Engineer: How does a binder grip a surface where small hydrophobic patches lie among charged side chains, many of them acidic? That is the problem at this site on a Streptomyces nitroreductase/quinone reductase family protein.

The target: MLLTYTGRKSGRRITIPVGYFDWEPGTVLASTFAHSTWIPNLRTGPTGRLRIRGRDYEAVPTVIEDHTAITELLGVFADRKSPREAKMVGLPGDRKPTPEELHEAGAPRRFVLFQLQT

The starting nanobody: EVQLVESGGGVVQPGGSLRLSCVASRIISGIKAMAWYRQTPGNQRDWLATILSSGSIIYADSVKGRFTVSRDNAKNTVYLQMNSLRPEDTALYYCRDSTRGYWGQGTLVTVSS

Co-folded model of the target and the binder:
């Protein structure tokens, strides 16, 4: 998906490609690393704009930094399964991950839950 | 399959509180994620919060600080405690099994003077 957000220092609109997963109805989860430079702009900026499968959305972000929540979200995601999507977040694609594998994959990561506006 | 039954809705004054309950037909410890939503007429359902199997909770910013989710595994129940209610909180409130995709029937909350 493409994420457009406002830079917190420059005030400019910035568009980047971000890996994402469908989650709850009306939401998407973006997965990134803890040191990603765009996460701080979501905490203080206005709503983001997402382009997903050729459609544009206004989206309200919720940044998820709690490691227990991240680990469990990875576990729920692995149960819904795409082997390709599991490998994108550092999980085995061909079997159920262990609790230790979920913890290790989640440790460097952050999620942003985007609530899509219609 | 899971059946979910919401209860605890009603009419309340602005500034009041309500606690909603969602009773599941299956042991909720086997449900990895449960969520609360609300819906006003003519709009889609809005996500409010998700509770994970550890008890970790993710809140939408619009309700953070006013709404609290909790769980009682012994009763197969998830709760939504709503405080400082406002007229704009008037909606049909749903719980959802986010793992399997099941919805409850909803419980109506009306905040009006």
């Amino acid at each position: 998906m493409l994420l457009t957000y406002t830079g917190r220092k420059s005030g400019r609109r910035i568009t980047i490609p971000v890996g994402y997963f469908d989650w709850e109805p009306g939401t998407v989860l973006a997965s990134t690393f803890a040191h990603s430079t765009w996460i701080p702009n979501l905490r203080t900026g206005p709503t983001g704009r997402l382009r997903i499968r050729g459609r544009d959305y206004e989206a309200v972000p919720t940044v998820i930094e709690d490691h227990t929540a991240i680990t469990e979200l990875l576990g729920v995601f692995a149960d819904r399964k795409s082997p390709r999507e599991a490998k994108m977040v550092g999980l085995p694609g061909d079997r159920k991950p262990t609790p230790e594998e979920l913890h290790e994959a989640g440790a460097p990561r952050r999620f942003v839950l985007f609530q899509l506006q219609t | 399959e899971v059946q979910l039954v919401e209860s605890g809705g009603g009419v309340v004054q602005p500034g009041g509180s309500l606690r909603l309950s969602c009773v599941a037909s299956r042991i909720i410890s086997g449900i990895k994620a449960m969520a609360w939503y609300r819906q006003t007429p003519g709009n889609q359902r809005d996500w409010l919060a998700t509770i994970l199997s550890s008890g970790s909770i993710i809140y939408a910013d619009s309700v953070k600080g006013r709404f609290t989710v909790s769980r009682d595994n012994a009763k197969n129940t998830v709760y939504l405690q709503m405080n400082s209610l406002r007229p704009e909180d008037t909606a049909l409130y749903y719980c959802r099994d986010s793992t399997r995709g099941y919805w409850g029937q909803g419980t109506l909350v009306t905040v009006s003077s």

Analyst: Every structure and binding effect here is computed, not measured. Mutations are always in the binder, and numbering runs sequentially along each chain, with no antibody scheme.

Engineer: Binder Ser98, in CDR3, hydrogen-bonds to target Glu24 and, through its backbone, to target Arg80. Would ordering Ser98Asp give me a better binder?

Analyst: No, a far worse one is predicted. No reliable binding pose emerges, plausibly because the new carboxylate repels target Glu24.

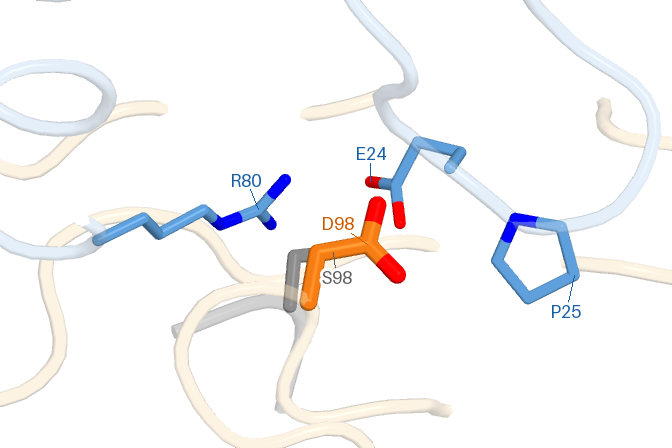
Ser98Asp laid onto the earlier pose near target Glu24, Pro25 and Arg80, with the old side chain gray, the new one orange and target residues blue. The close-ups each come from a single predicted structure, whose polar contacts are dashed; the text counts only contacts that most of the models share.

Engineer: In CDR2, Ser56 rests on target Ala69, and Ile58 on target Ile64 and Leu73. Tighter or looser binding after Ser56Asn with Ile58Pro?

Analyst: Much looser, by prediction, and the complex is uncertain. Proline could both sacrifice hydrophobic contact and distort the backbone, but neither mutation is isolated.

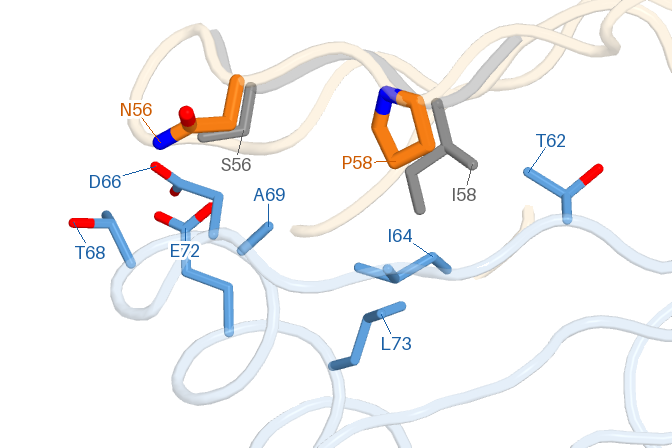
Ser56Asn and Ile58Pro near target Ile64, Ala69 and Leu73.

Engineer: Lys32 in CDR1 touches target Val76 and salt-bridges target Asp79. Leu52 in CDR2 lies against the target helix at Ala69, Glu72 and Leu73. Does Lys32Arg with Leu52Gly strengthen or weaken the complex?

Analyst: It greatly weakens the modelled complex, leaving no trustworthy contacts. Arginine keeps the charge whereas glycine removes the side chain, so I suspect position 52, though either could contribute.

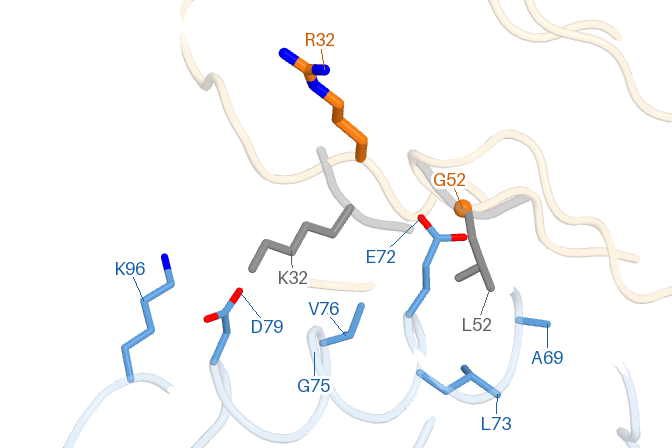
Lys32Arg and Leu52Gly on the earlier pose, near target Glu72, Leu73, Val76 and Asp79.

Engineer: Ser54 in CDR2 hydrogen-bonds to target Glu72. Arg96 in CDR3 salt-bridges target Glu24 and leans on target Pro25. Is Ser54Asn with Arg96Asn likely to hurt the interaction?

Analyst: Yes, it is predicted to hurt badly, and the binder's placement becomes doubtful. Losing the salt bridge is a reasonable explanation, but Asn54 may share the blame.

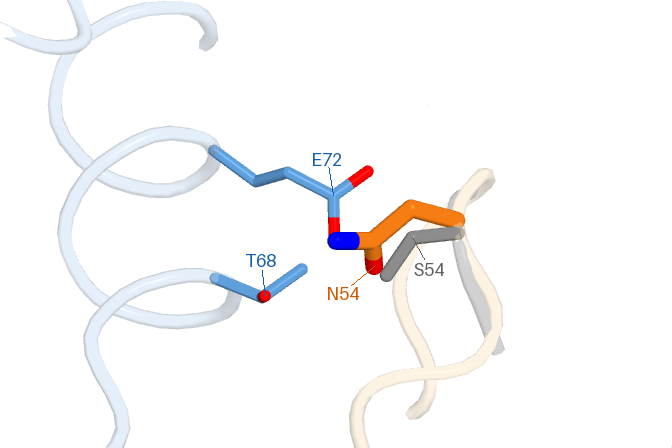
Ser54Asn on the earlier pose, near target Thr68 and Glu72.

Engineer: Tyr59 in CDR2 only grazes target Thr62. Should Tyr59Phe be considered a downgrade from the incumbent?

Analyst: No, essentially a lateral move in the predictions. Phe59 makes the same faint contact, suggesting the hydroxyl matters little. Binder Ser56 eases off target Ala69, and binder Arg96 nears target Arg80. The starting design remains the incumbent.

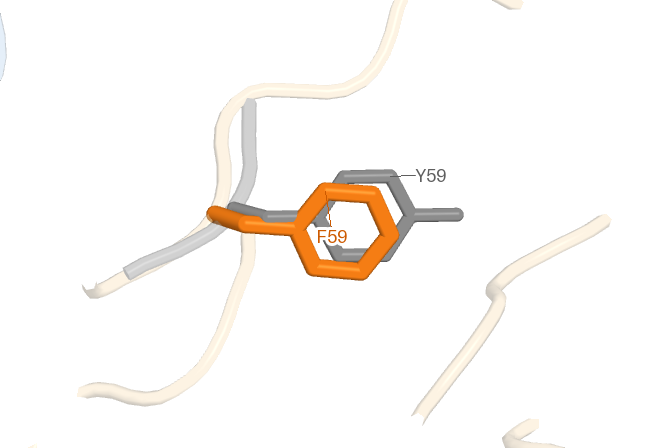
Tyr59Phe, with no target residue close enough to draw.

Engineer: Ser54 bonds to target Glu72, and Ile58 covers target Ile64 and Leu73. Describe the change in predicted affinity from Ser54Asn with Ile58Lys.

Analyst: Predicted affinity falls steeply, with no dependable pose. A charge against hydrophobic residues is probably costly, although Asn54 is again a possible culprit.

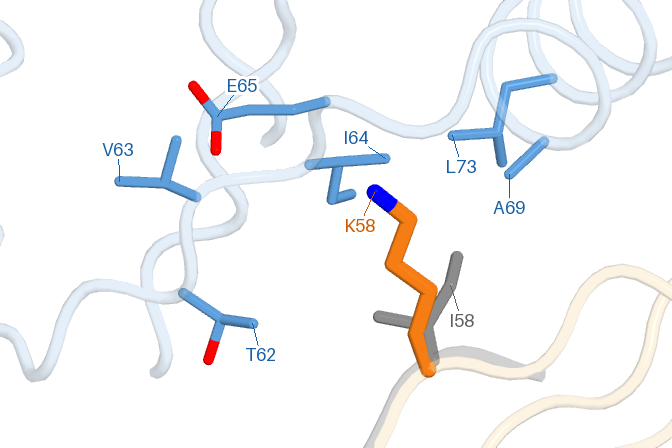
Ile58Lys on the earlier pose, near target Ile64, Ala69 and Leu73.

Engineer: Leu52 contacts target Ala69, Glu72 and Leu73. Would ordering Leu52Ala alone give me a better binder?

Analyst: No, the expectation is a much worse binder, with no convincing docking. This single mutation suggests that a methyl group is too small to cover the helix patch.

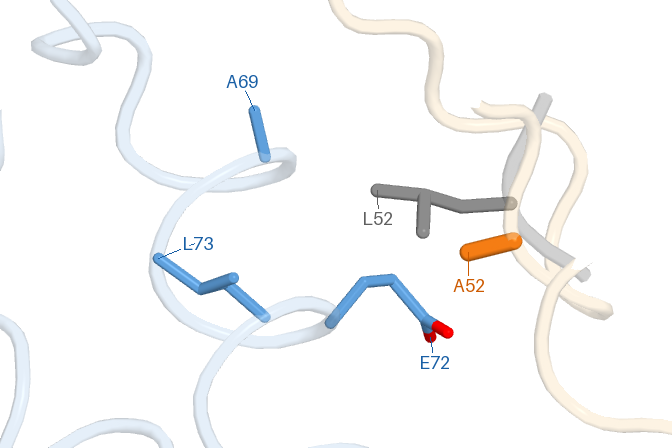
Leu52Ala near target Ala69, Glu72 and Leu73.

Engineer: Ala35 in CDR1 just brushes target Glu24, while Leu52 sits on that helix patch. Tighter or looser after Ala35Tyr with Leu52Asp?

Analyst: Far looser, as computed, and the arrangement is unresolved. Aspartate would trade hydrophobic packing for a negative charge beside target Glu72, and tyrosine may crowd the interface.

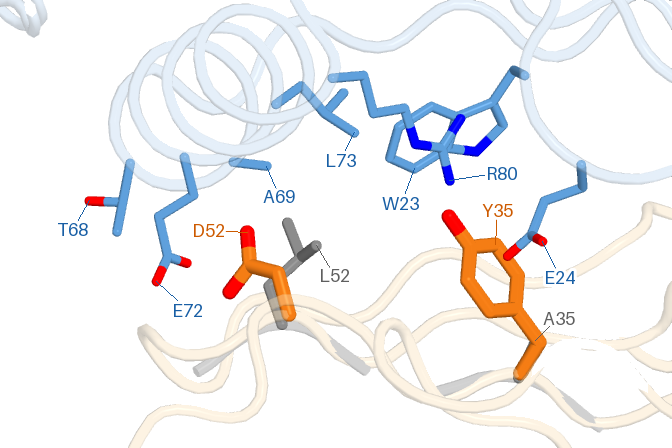
Leu52Asp and Ala35Tyr on the earlier pose, near target Glu24, Glu72 and Leu73.

Engineer: With Leu52 on the helix and Ser98 bonded to target Glu24 and Arg80, does Leu52His with Ser98Glu strengthen or weaken the complex?

Analyst: It is predicted to weaken it severely, with no credible pose. Histidine may be too polar for the patch, and glutamate may repel target Glu24. This mutant cannot separate the two.

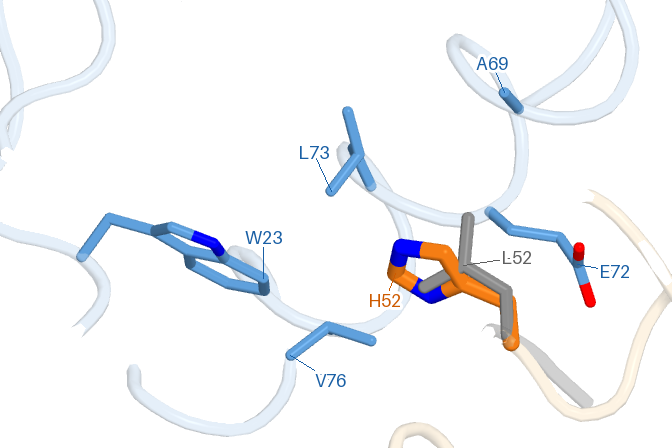
Leu52His on the earlier pose, near target Glu72, Leu73 and Val76.

Engineer: Leu52 and Ser54 both contact target Glu72, by packing and hydrogen bonding respectively. Is Leu52Arg with Ser54Glu likely to hurt?

Analyst: Yes, heavily, according to a prediction that cannot place the binder reliably. Arginine might pair with target Glu72, but it would also bring charge to a hydrophobic patch, while binder Glu54 would face another acid.

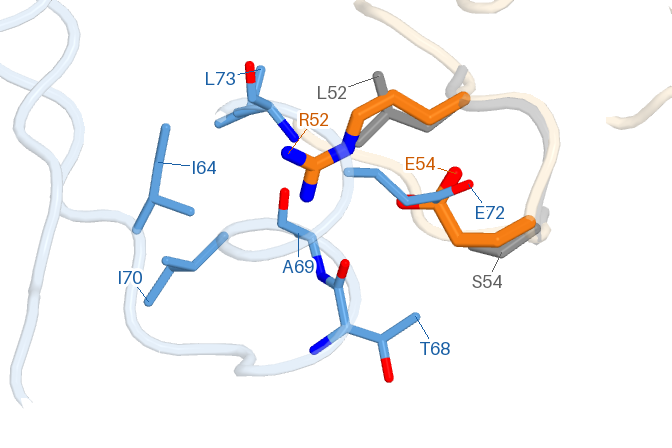
Leu52Arg and Ser54Glu on the earlier pose, near target Ala69, Glu72 and Leu73.

Engineer: Given Leu52's contacts with target Ala69, Glu72 and Leu73, is Leu52Phe a downgrade from the incumbent?

Analyst: No, a predicted upgrade, and it becomes the incumbent. Phe52 lies on target Glu72, Leu73 and Val76. Binder Ile58 loses its packing with target Leu73, framework Gln44 leaves target Thr118, and binder Lys32 is no longer close to the like charge of target Lys96. The broad nonpolar ring probably covers the helix better.

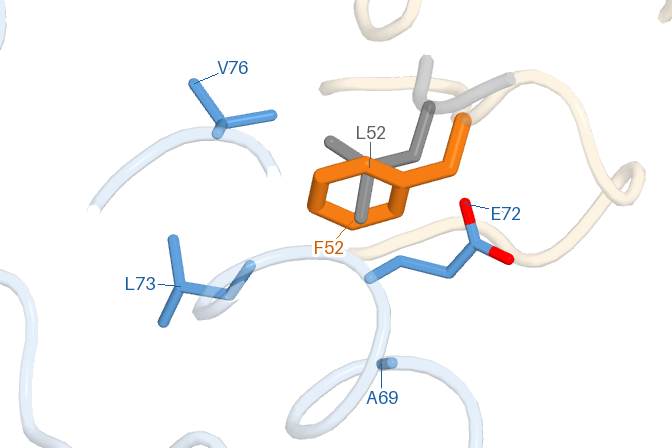
Leu52Phe near target Ala69, Glu72, Leu73 and Val76.

Engineer: Phe52 now covers that helix, and Ser56 only skims target Thr68 and Ala69. Describe the change in predicted affinity from Phe52His with Ser56Ala.

Analyst: Predicted affinity drops sharply, and no contacts can be trusted. I infer that a smaller, polar ring cannot replace phenylalanine, though this pair does not isolate it.

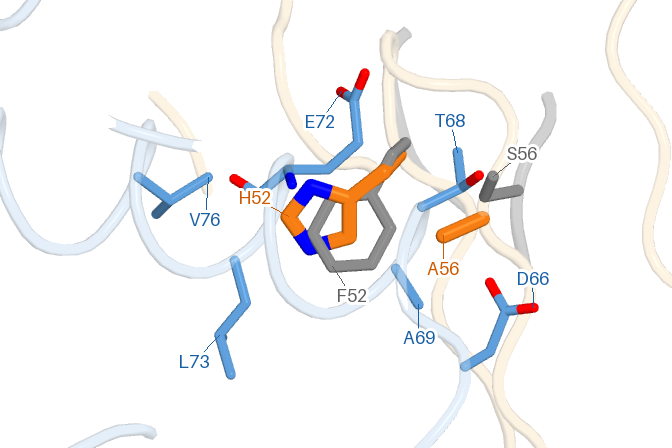
Phe52His and Ser56Ala on the earlier pose, near target Ala69, Glu72, Leu73 and Val76.

Engineer: In the incumbent, Ser98 lightly touches target Glu24, Val76 and Arg80. Would ordering Ser98Glu give me a better binder?

Analyst: No, a worse one is expected. Glu98 makes a backbone hydrogen bond to target Arg80 but brings its charge close to target Glu24. Among other shifts, binder Arg96 loses its packing on target Pro25. Repulsion would explain both acids tried at position 98.

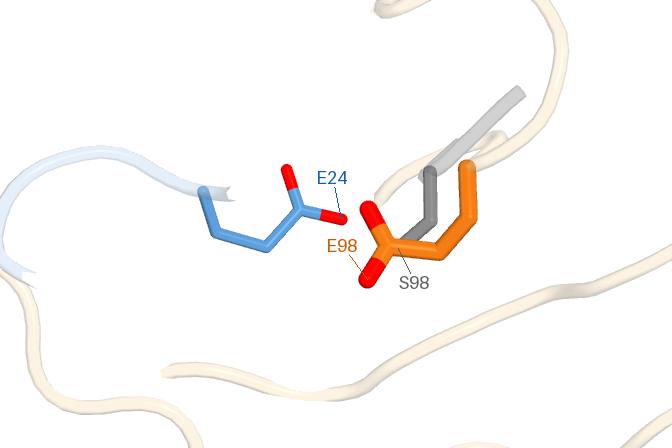
Ser98Glu near target Glu24.

Engineer: Ser54 touches and hydrogen-bonds to target Glu72, while Tyr59 hardly reaches target Thr62. Tighter or looser after Ser54Gly with Tyr59Arg?

Analyst: Tighter, by prediction, and both mutations join Phe52 in the incumbent. Gly54 bonds to target Glu72 through its backbone, and binder Ser56 gains a backbone bond to it too. Binder Lys32 adds a hydrogen bond to the backbone of target Gly75, while Arg59 stays peripheral. Glycine may let the loop settle around the carboxylate, but this pair alone cannot assign credit.

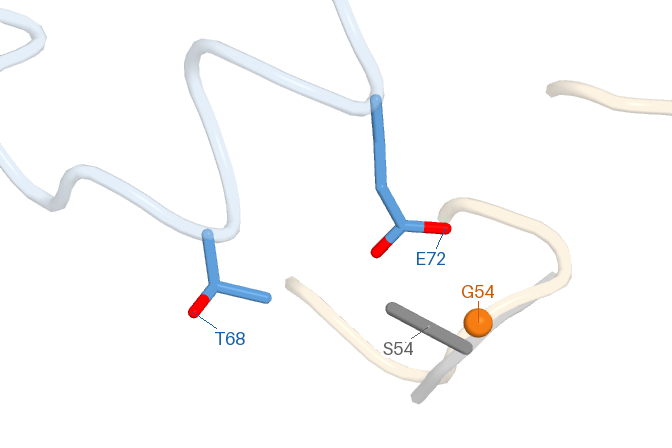
Ser54Gly near target Thr68 and Glu72.

Engineer: Arg59 makes only glancing contact with target Thr62. Does the reversion Arg59Tyr strengthen or weaken the complex?

Analyst: Neither, as modelled. Tyrosine is just as marginal there, which points to Ser54Gly as the source of the preceding gain. The incumbent keeps Arg59.

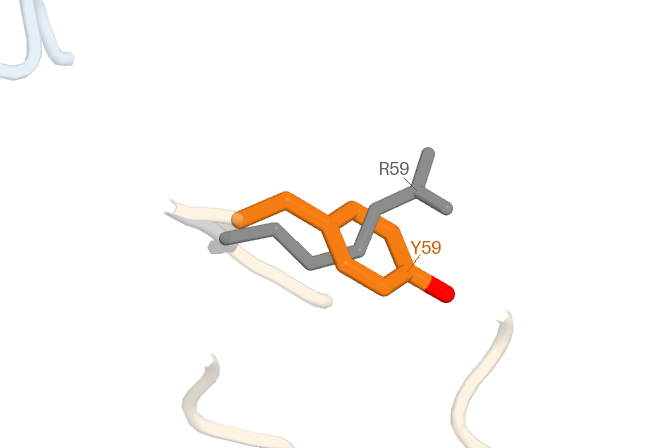
Arg59Tyr, with no target residue near enough to show.

Engineer: Ser56 rests on target Ala69 and bonds to target Glu72 through both backbone and hydroxyl. Is Ser56Ala likely to hurt?

Analyst: No, the predicted interaction stays about the same. Ala56 keeps the backbone bond and nestles against target Thr68, Ala69 and Glu72. The hydroxyl seems dispensable, which also casts more suspicion on histidine in the earlier Phe52His pair. Ser56 stays.

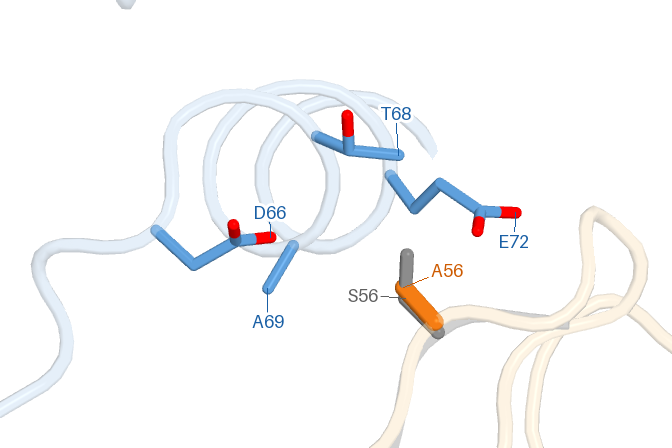
Ser56Ala near target Thr68, Ala69 and Glu72.

Engineer: Ser53 in CDR2 scarcely meets target Glu72, and Thr99 in CDR3 brushes target Val76, Asp79 and Arg80. Is Ser53Val with Thr99Leu a downgrade?

Analyst: No, a computed lateral move, so neither is kept. Val53 remains marginal, while Leu99 presses against target Asp79 and Arg80. Hydrogen bonds from binder Lys32 to target Gly75 and from binder Ser98 to target Arg80 disappear, perhaps cancelling the added packing.

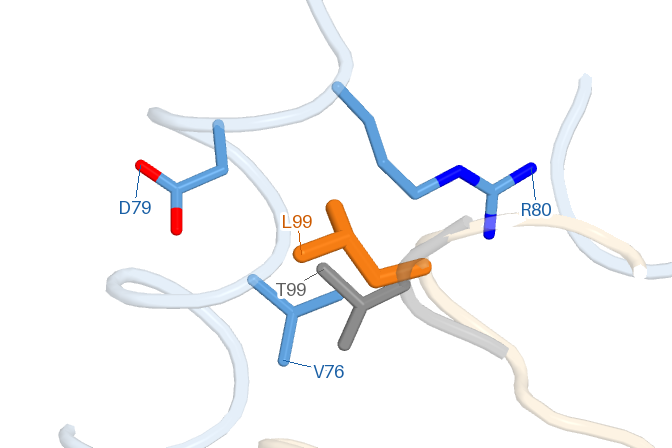
Thr99Leu near target Val76, Asp79 and Arg80.

Engineer: Ser56 contacts target Ala69 and Glu72, and Thr99 lies loosely by target Val76, Asp79 and Arg80. Describe the change in predicted affinity from Ser56Ala with Thr99Leu.

Analyst: Predicted affinity holds steady, and the incumbent stands. Ala56 and Leu99 each repeat their earlier contacts, and the same bonds to target Gly75 and Arg80 are lost. Again, packing seems to be exchanged for hydrogen bonding.

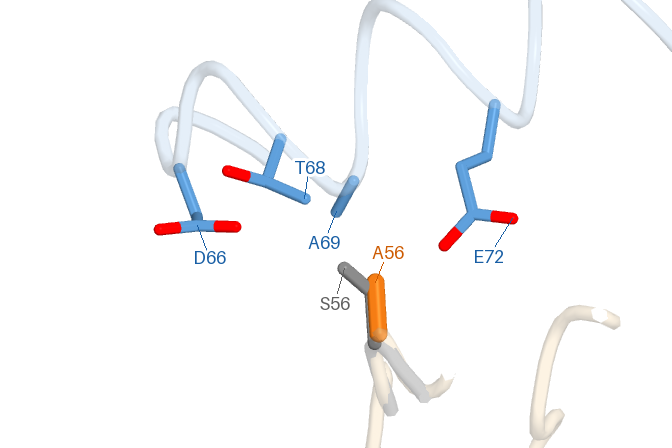
Ser56Ala near target Asp66, Thr68, Ala69 and Glu72.

Engineer: Which design is best overall?

Analyst: The one carrying Leu52Phe, Ser54Gly and Tyr59Arg. It is predicted to bind far better than the start, with a confidently modelled interface.

Its sequence: EVQLVESGGGVVQPGGSLRLSCVASRIISGIKAMAWYRQTPGNQRDWLATIFSGGSIIRADSVKGRFTVSRDNAKNTVYLQMNSLRPEDTALYYCRDSTRGYWGQGTLVTVSS

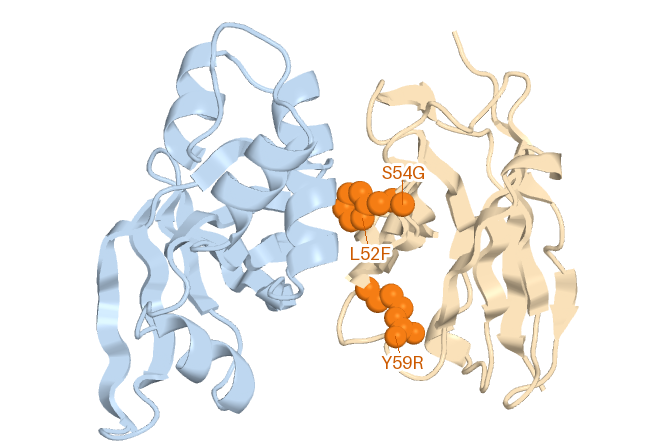
The whole final complex, with the target pale blue, the binder pale orange and side chains that differ from the start as orange spheres.

Engineer: What does this target want from a binder?

Analyst: The predictions favor a large nonpolar side chain at binder position 52, with phenylalanine the best tried, against target Glu72, Leu73 and Val76. They also favor glycine at 54, with the CDR2 backbone hydrogen-bonding to target Glu72.

Near target Glu24, they favor keeping a small neutral Ser98 and the positive Arg96 on the binder. Binder Lys32 pairs with target Asp79, and binder Ile58 covers target Ile64. Positions 32, 58 and 96 never change alone, so their requirements are less certain. The framework also takes part, though no mutant probes it: Tyr37 and Trp103 meet target Pro25, and Trp47 lies on target Thr62, Leu113 and Gln115.

Binder position 59 tolerates each residue tried, while Ala56, Val53 and Leu99 offer no predicted gain. The predictions argue against acids at 98 and against shrinking 52. Less directly, through paired mutations, they also disfavor polar or charged residues at 52 and proline or lysine at 58.